# Side-chain swaps in a minibinder against a reverse transcriptase-like protein

The target was a reverse transcriptase-like protein from a Chloroflexota bacterium.

Target sequence: MIEITLVFEGGSRGNPGAGFGRYAIIKGNQRTVTHLEFGGTMTTPEAEYDTLITALETLVHQERASETALTIQGSSQLVVNQLKGIWRTREVRLRHRFDRVSDLLGQFRSVRLSRIPRERVTRLLKH

Starting binder sequence: MPLDFKSIKAEYVKVSKNRGFILRIAERNGRYYVFVQYIRSDSDDDVDFIGGHRPVAEFSSLEEAEKFVKELKRKLIAEFLSQ

Structure prediction before any mutation:
């Protein structure tokens, strides 16, 4: 069984504003950090979702997603709460993002999603 | 549910504050498959998604898969409520 930890954060300059994000993929002794610039105008929750989607799409293109136990860590209370709840969002712009994340999560053997303090996310994404 | 399956239907079922499941019907090569993904949350900060990457049943028609999902939903809810 493959074990991977994904740490993510997203934001926007102005909320709404230019969207950006970072994510780390941790597998064994290997850790990679990716920086994203989305352009355009978006809210912080949209950037958080788009960062998570980009990271998940990267991971599912790896072999054996169905044999992977994935741990996802982030500090976004909104994203975590939406994925914990009925999995519904009333905001149309986030609904497609929520649905995409839900589909991507279903490809892994198991997923644990944990909200952790922002300070800790910052340290894990430092590079 | 692997990406080579075409999603036909998905139903999200919340059975309690901290437990639920997703029932999916998907199609691949003219056959219909049922997937179950369990959702579990034991704290305010964590949620687990378990299973859903392999089918639990396979049928030659959508109607058979839909009938199976309806019965499976009832069974899963009943099992959960009985503890």
């Amino acid at each position: 069984m493959i074990e991977i930890t994904l740490v993510f954060e997203g934001g926007s300059r102005g909320n709404p504003g230019a969207g950006f994000g970072r994510y780390a993929i941790i597998k064994g002794n290997q850790r990679t950090v990716t920086h994203l610039e989305f352009g355009g105008t978006m809210t912080t929750p949209e950037a958080e979702y788009d960062t998570l989607i980009t990271a998940l799409e990267t991971l599912v293109h790896q072999e054996r997603a169905s044999e992977t136990a994935l741990t996802i860590q982030g500090s976004s209370q909104l994203v975590v709460n939406q994925l914990k709840g009925i999995w519904r969002t009333r905001e149309v712009r986030l609904r497609h993002r929520f649905d995409r994340v839900s589909d991507l999560l279903g490809q892994f053997r198991s997923v644990r999603l944990s909200r952790i303090p922002r300070e800790r996310v910052t340290r894990l994404l430092k590079h | 549910m692997p990406l080579d399956f075409k999603s036909i239907k998905a139903e999200y079922v919340k059975v309690s504050k901290n437990r639920g499941f997703i029932l999916r019907i998907a199609e691949r090569n003219g056959r219909y498959y049922v997937f179950v993904q369990y959702i579990r949350s034991d704290s305010d900060d964590d949620v687990d998604f378990i299973g859903g990457h392999r089918p639990v049943a396979e049928f030659s028609s959508l109607e058979e898969a839909e009938k199976f999902v309806k019965e499976l939903k009832r069974k899963l809810i009943a099992e959960f409520l009985s503890q």

All structures and binding effects described here were computed, and none was measured.

## 1. I22H/I39L/D48A

Predicted affinity fell with I22H/I39L/D48A, so the starting design remained the baseline. Asp48, on the binder's fourth strand, had formed a salt bridge with target Arg112, which the small, uncharged alanine only grazed. His22 on the second strand lost a faint contact with target Ser102, while Leu39 on the third gained one with target Leu83. The reduced contact with the arginine was a plausible cost, but no swap was tested alone.

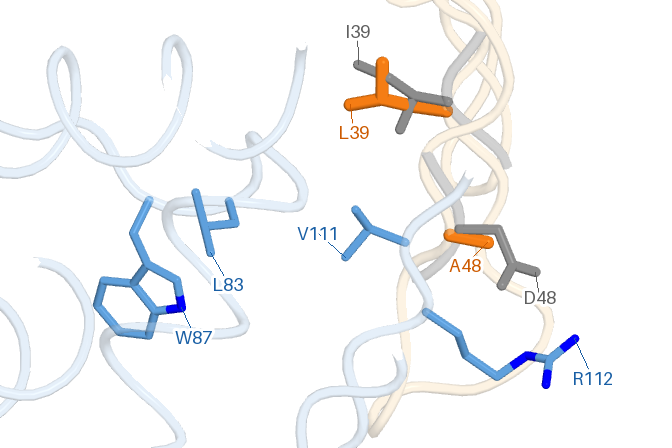
D48A and I39L near target Leu83, Trp87, Val111 and Arg112, with old side chains gray, new ones orange and target residues blue. The close-ups each come from a single predicted structure, whose polar contacts are dashed; some don't hold up in repeat predictions, and the text doesn't count them.

## 2. D46T/H53D

D46T/H53D raised predicted affinity and became the baseline. In a binder loop, His53 had rested against target Ser66, Phe108 and Arg109. Aspartate kept the Ser66 contact, formed a salt bridge with Arg109 and made a backbone hydrogen bond with target Gly106. On the fourth strand, Thr46 packed against target Ser114 where aspartate had hydrogen-bonded. The new charge pair may have helped, though either swap could have contributed.

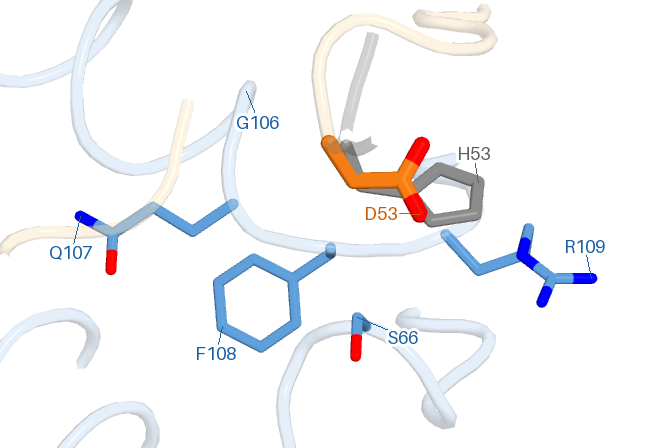
H53D beside target Ser66, Gly106, Phe108 and Arg109.

## 3. R24M/V47L

R24M/V47L was predicted to be harmful and was dropped. Arg24, on the binder's second strand, had formed a salt bridge with target Asp103 and a hydrogen bond to the backbone of target Ser102. Neutral methionine made no lasting contact. Leu47, on the fourth strand, kept valine's contacts with target Lys84 and Leu113 and reached target Leu83, which binder Phe49 stopped touching. The larger side chain thus seemed to displace existing packing.

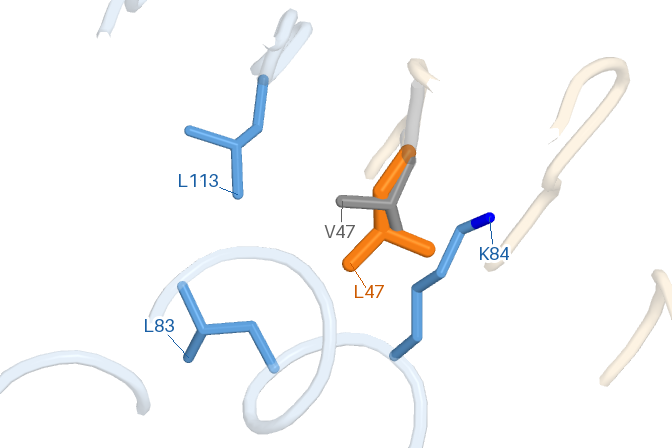
V47L among target Leu83, Lys84 and Leu113.

## 4. K14R/R19S

Predicted affinity was essentially unchanged by K14R/R19S, and the baseline stood. On the binder's first strand, arginine preserved Lys14's packing against target Trp87 but lost its hydrogen bond to the backbone of target Gly85. Arg19, on the second strand, had no persistent contact, and serine only brushed Trp87. The lysine's hydrogen bond appeared dispensable here.

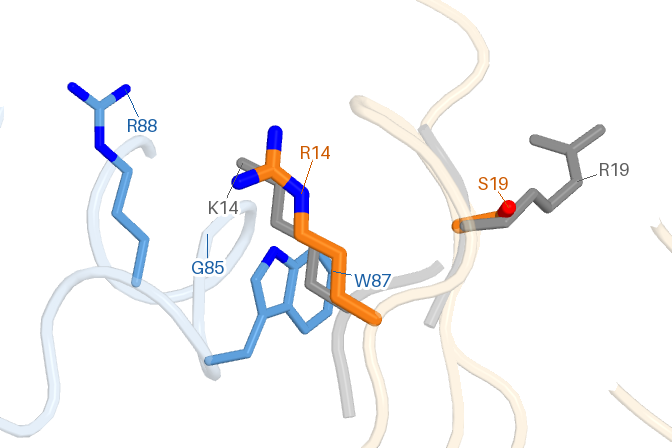
K14R and R19S near target Gly85, Trp87 and Arg88.

## 5. K14V/D48L

The K14V/D48L mutant was predicted to be harmless but offered no gain, so it was not kept. Binder Val14 gave up the hydrogen bond to target Gly85 and the packing on Trp87. Binder Leu48 lost the salt bridge with target Arg112 yet still lay against it. Leucine, unlike alanine, may have been long enough to compensate by covering the arginine's aliphatic stem.

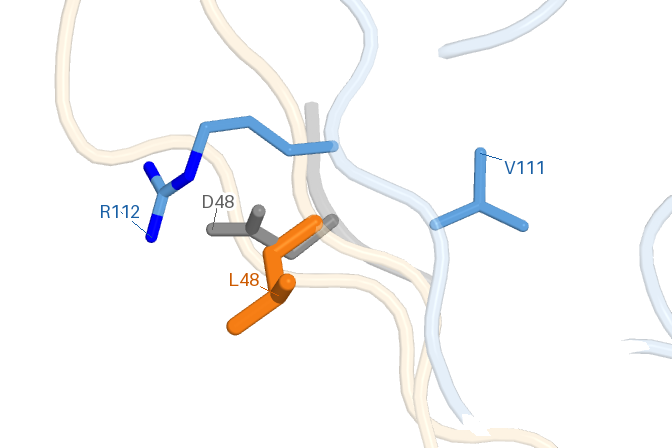
D48L beside target Val111 and Arg112.

## 6. S16N/D44V/V47A

With S16N/D44V/V47A, predicted affinity fell, and the baseline was retained. Binder Ala47 kept the backbone pairing with target Leu113 but no longer packed against it, a likely cost of shortening a hydrophobic side chain. In the preceding loop, Val44 made a backbone hydrogen bond to target Lys84, which aspartate had only grazed. Asn16, on the first strand, lost serine's marginal contact with target Trp87.

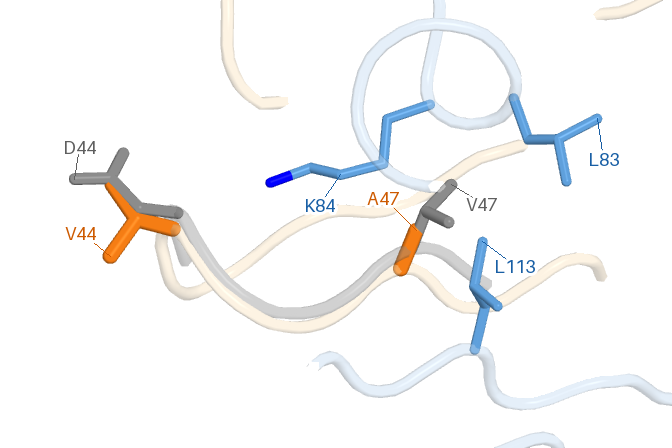
V47A and D44V near target Leu83, Lys84 and Leu113.

## 7. M1H/L3Q/D44E

Predicted affinity rose with M1H/L3Q/D44E, which became the baseline. At the binder's N-terminus, Met1 had made a backbone hydrogen bond with target Gly106, and Leu3 had packed on target Val60 and Gln107. His1 instead rested on target Arg64, which Gln3 touched lightly. The backbone of binder Glu44 hydrogen-bonded to target Lys84.

The binder also shifted. Its Ser7 and Ala10 engaged target Asp103, and its Tyr12 hydrogen-bonded to the backbone of target Leu83, while packing on target Trp87 was lost. The gain may have come from this reseating rather than from any one side chain.

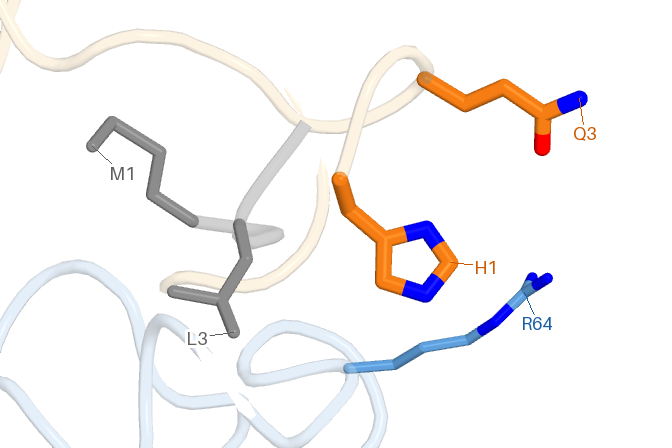
M1H and L3Q near target Arg64, with the old binder overlaid on the new pose.

## 8. Y12Q/V47L

Y12Q/V47L sharply lowered predicted affinity and was set aside. Tyr12, on the binder's first strand, had packed against target Leu83, Gly85, Phe98 and Ser102 and hydrogen-bonded to the backbones of Leu83 and Gly85. Glutamine kept only the Leu83 bond, presumably because it lacked the ring's broad surface. Binder Leu47 again reached Leu83, and its share of the loss could not be separated.

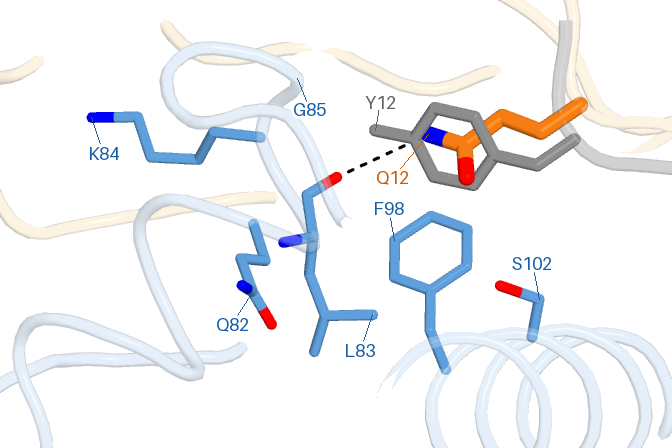
Y12Q among target Leu83, Gly85, Phe98 and Ser102.

## 9. A10L/K14V

A10L/K14V was predicted to be very harmful, leaving the baseline in place. On the binder's first strand, Ala10 had fitted against target Asp103. Leucine moved onto target Ser102, and binder Ser7 lost its hydrogen bond to Asp103. Binder Val14 still packed on target Gly85 but made no hydrogen bond. Since K14V had been tolerated on the previous baseline, crowding by leucine seemed the likelier cause.

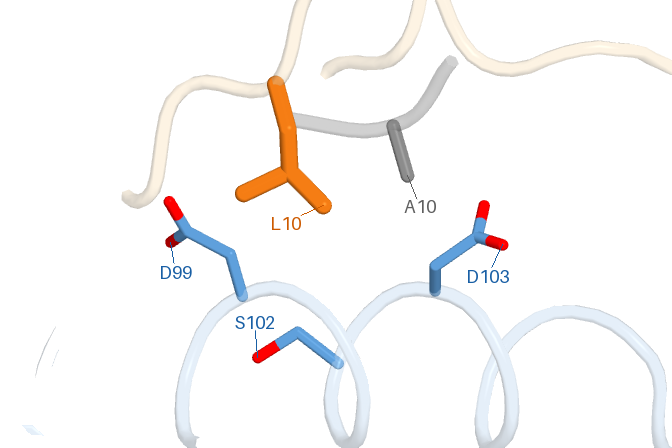
A10L near target Asp99, Ser102 and Asp103.

## 10. Y12Q/Y38D/V47L

A large fall in predicted affinity followed Y12Q/Y38D/V47L, which was not adopted. Of the tyrosine's contacts, binder Gln12 retained only packing on target Phe98. Binder Leu47 again added target Leu83, and position 38, on the third strand, made no stable contact as either residue. The result resembled mutant 8, so Y38D was not needed to explain it.

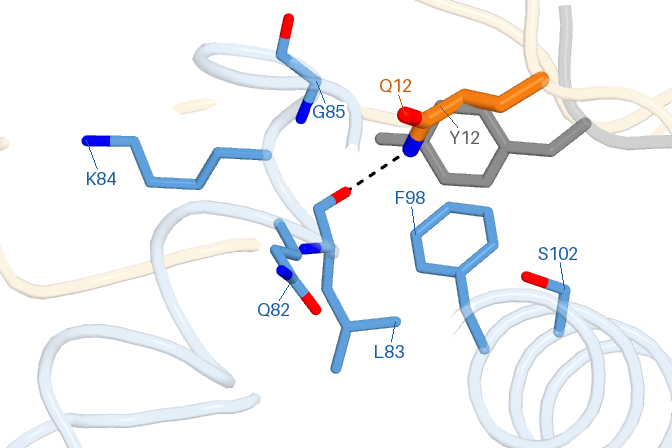
Y12Q beside target Leu83, Gly85, Phe98 and Ser102.

## 11. A10L/Y12Q/D48L

The baseline also stood against A10L/Y12Q/D48L, whose predicted affinity was far lower. Binder Leu10 left target Asp103 for Ser102, and binder Gln12 touched only target Phe98. Binder Leu48 packed on target Arg112, whose salt bridge passed to binder Asp42. Because D48L had been tolerated earlier, the two first-strand swaps were the more probable causes.

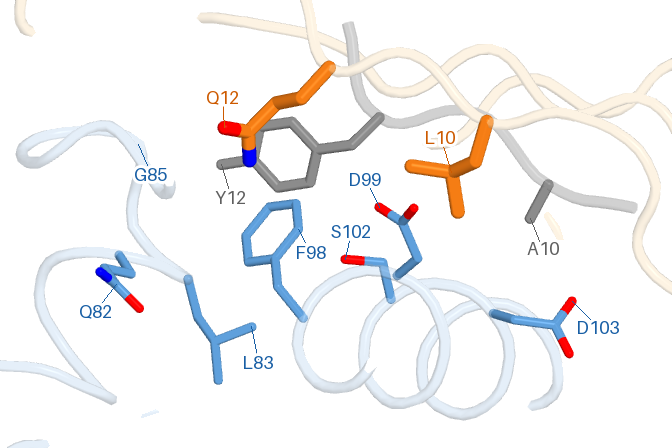
Y12Q and A10L facing target Leu83, Phe98, Ser102 and Asp103.

## 12. G20T/V47L/D48L

Predicted affinity fell steeply for G20T/V47L/D48L, and the mutant was discarded. Thr20 added a branched side chain to the binder's second strand and grazed target Trp87, where glycine had made no lasting contact. Binder Leu47 reached target Leu83, while binder Leu48 lost the salt bridge and most of the packing with target Arg112. The pose shifted, and binder Ser7 and Ala10 left target Asp103. Added bulk at position 20 or 47 may have unseated the binder.

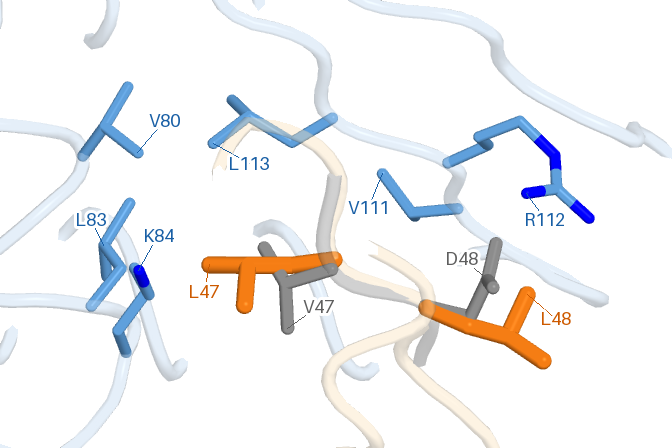
V47L and D48L near target Leu83, Lys84, Arg112 and Leu113.

## 13. P2S/Q3K/Y12Q

P2S/Q3K/Y12Q was predicted to be strongly harmful and was not carried forward. At the binder's N-terminus, neither proline nor serine at position 2 held the target, and Lys3 traded a faint contact with target Arg64 for one with Gln107. Binder Gln12 only skimmed the patch that tyrosine had filled and bonded to. With such small contact changes at the terminus, this mutant pointed most clearly to the tyrosine's importance.

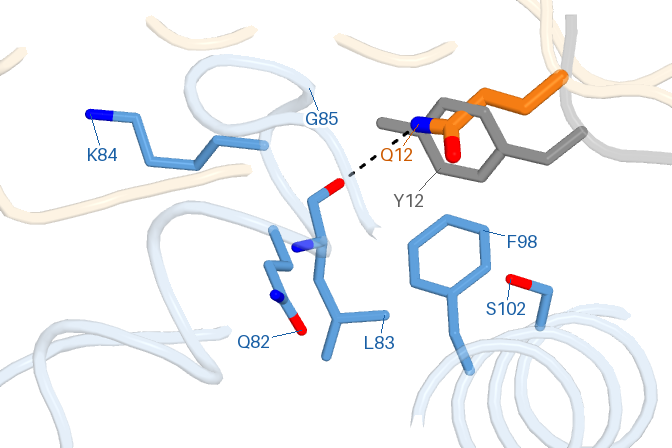
Y12Q at the patch formed by target Leu83, Lys84, Gly85 and Phe98.

## 14. H1M/Q3K/A10L

H1M/Q3K/A10L lowered predicted affinity, so the baseline was kept. Binder Met1 left target Arg64 and recovered its backbone bond with Gly106, while binder Lys3 grazed target Gln107. Binder Leu10 lost alanine's packing on target Asp103 and found no replacement. The pose moved and binder Tyr12 lost its hold on target Leu83, suggesting that part of the reseating in mutant 7 had been undone.

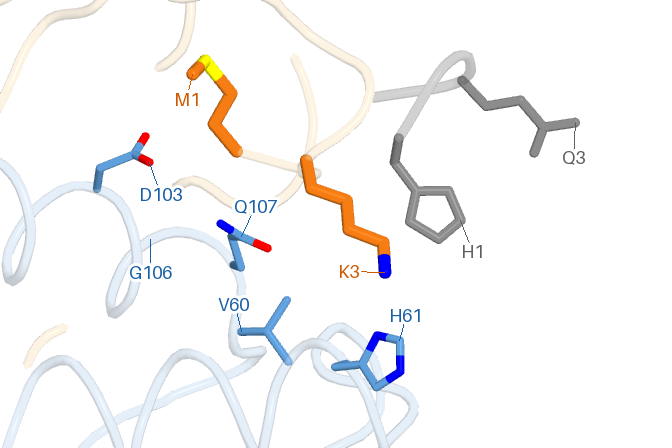
H1M and Q3K near target Val60, Gly106 and Gln107, with the old binder overlaid on the new pose.

## 15. A10T/K17E/D53Q

For A10T/K17E/D53Q, predicted affinity fell markedly, and none of the swaps was kept. Binder Thr10 lost the contact with target Asp103, and binder Tyr12 lost both hydrogen bonds to the target backbone. In the binder's loops, Glu17 gave up lysine's light contacts with target Lys84 and Ile86, while Gln53 packed and hydrogen-bonded at target Phe108 and Arg109. Aspartate had only packed on Arg109 in this baseline, so position 53 gained contacts, which apparently could not offset the other changes.

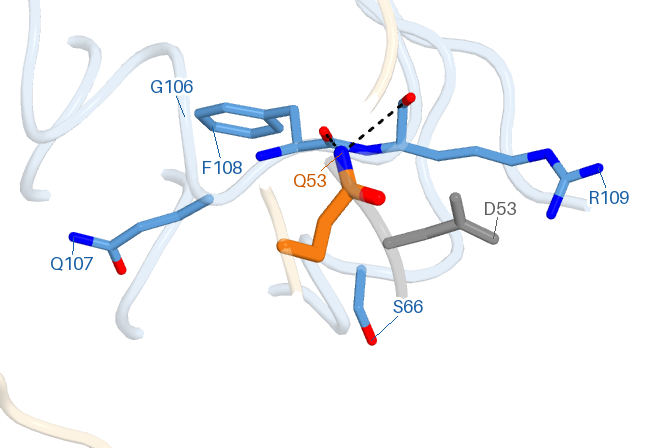
D53Q beside target Phe108 and Arg109.

## 16. K14R/E44D/D53E

K14R/E44D/D53E was predicted to be harmful, and the baseline held. The longer binder Glu53 formed a salt bridge with target Arg109 and reached Ser66 and Gly106. Binder Asp44 kept the backbone bond to target Lys84, while binder Arg14 moved from target Gly85 to Trp87. Binder Ser7 and Ala10 lost target Asp103. Although all three swaps conserved charge, they may have disturbed the first strand's fit.

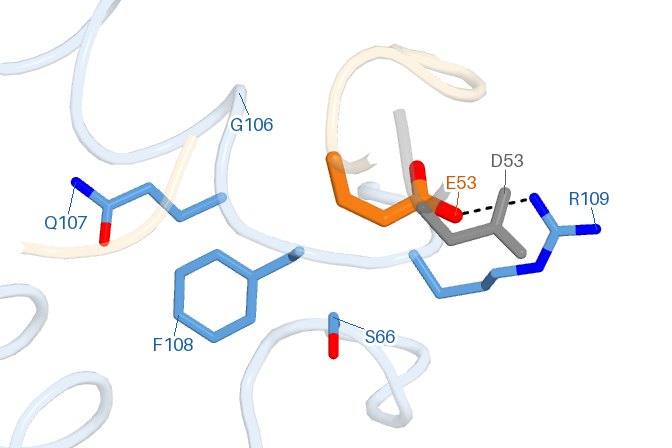
D53E near target Ser66, Gly106 and Arg109.

## 17. K14H/Q37R/E44D

Predicted affinity dropped sharply with K14H/Q37R/E44D, which was rejected. On the binder's third strand, Arg37 reproduced glutamine's hydrogen bonds to the backbones of target Leu105 and Phe108. Binder Asp44 still bonded to target Lys84, and binder His14 packed on target Gly85 without lysine's hydrogen bond. Binder Ala10 and Tyr12 lost target Asp103 and Leu83, respectively, but these changes did not readily explain so large a fall.

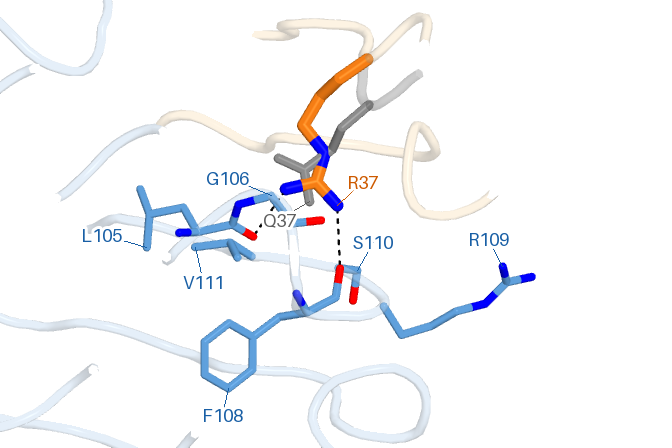
Q37R beside target Leu105, Gly106 and Phe108.

## 18. S7L/D48L

S7L/D48L left predicted affinity about level and did not replace the baseline. On the binder's first strand, Leu7 lost serine's hydrogen bond to target Asp103, while binder Leu48 again packed on target Arg112 without a salt bridge. The pose shifted, with binder Ala10 leaving Asp103 and binder Tyr12 exchanging target Leu83 for Arg88. Those contacts were therefore not indispensable, perhaps because new backbone bonds at target Ser102 and Gly106 compensated.

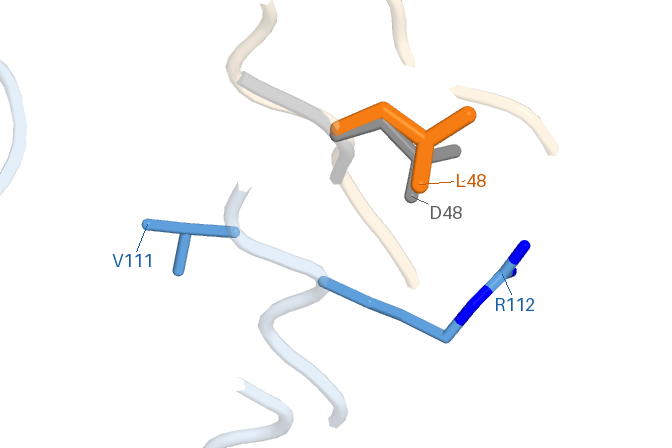
D48L next to target Val111 and Arg112.

## 19. E44F/D45L/F49Y

E44F/D45L/F49Y was predicted to be highly harmful and was not retained. In the binder loop, Phe44 lost the hydrogen bond to target Lys84, and Leu45 kept its backbone pairing with target Arg115 but lost the salt bridge. On the fourth strand, Tyr49 preserved phenylalanine's packing on target Leu105 and Val111 and hydrogen-bonded to target Leu83, which binder Tyr12 released. Removing two acids near basic target residues was one plausible cost, and competition between the tyrosines was another.

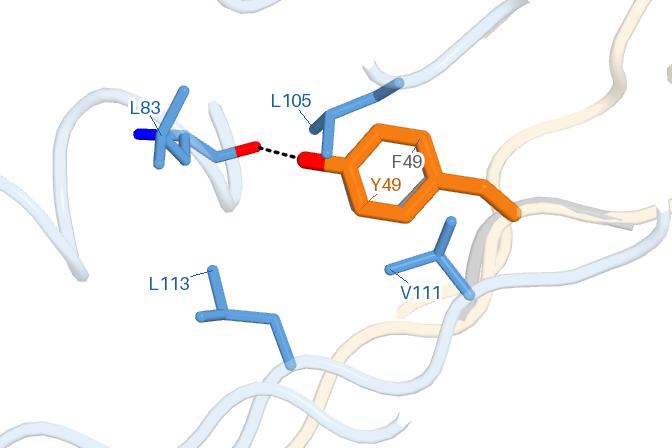
F49Y among target Leu83, Leu105, Val111 and Leu113.

## What the predictions favored

The best design was mutant 7, which carried M1H/L3Q/D44E/D46T/H53D relative to the start. Its predicted affinity was far higher than the starting design's, and its interface was modelled with confidence.

Final binder sequence: HPQDFKSIKAEYVKVSKNRGFILRIAERNGRYYVFVQYIRSDSEDTVDFIGGDRPVAEFSSLEEAEKFVKELKRKLIAEFLSQ

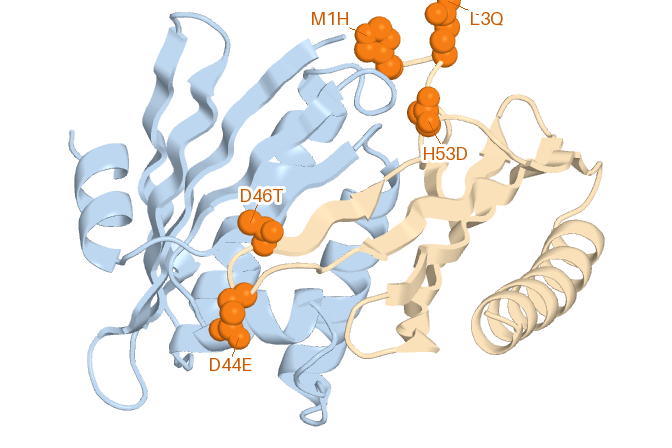
The final complex, with the target pale blue, the binder pale orange and side chains that differ from the start as orange spheres.

Every mutant combined swaps, so single-position preferences remained inferences. The predictions favored a binder strand paired with the target's backbone at Val111, Leu113 and Arg115. Along it, binder Val47 and Phe49 supplied hydrophobic packing, and mutants with a larger or smaller residue at 47 all fared worse. Acids at binder positions 44, 45 and 53 suited the target's basic Lys84, Arg115 and Arg109. Against target Arg112, binder position 48 accepted aspartate or leucine.

On the target's helical face, the predictions favored an aromatic ring with a hydrogen-bonding tip, binder Tyr12, against target Leu83, Gly85, Phe98 and Ser102. They also favored a small Ala10 on the binder beside target Asp103, with binder Arg24 and Gln37 bonding to the target backbone around Gly106. Binder positions 7, 14 and 19 were more tolerant. The changes to avoid were removing the ring at position 12, enlarging positions 10 or 47, and replacing the loop's acids with hydrophobic residues.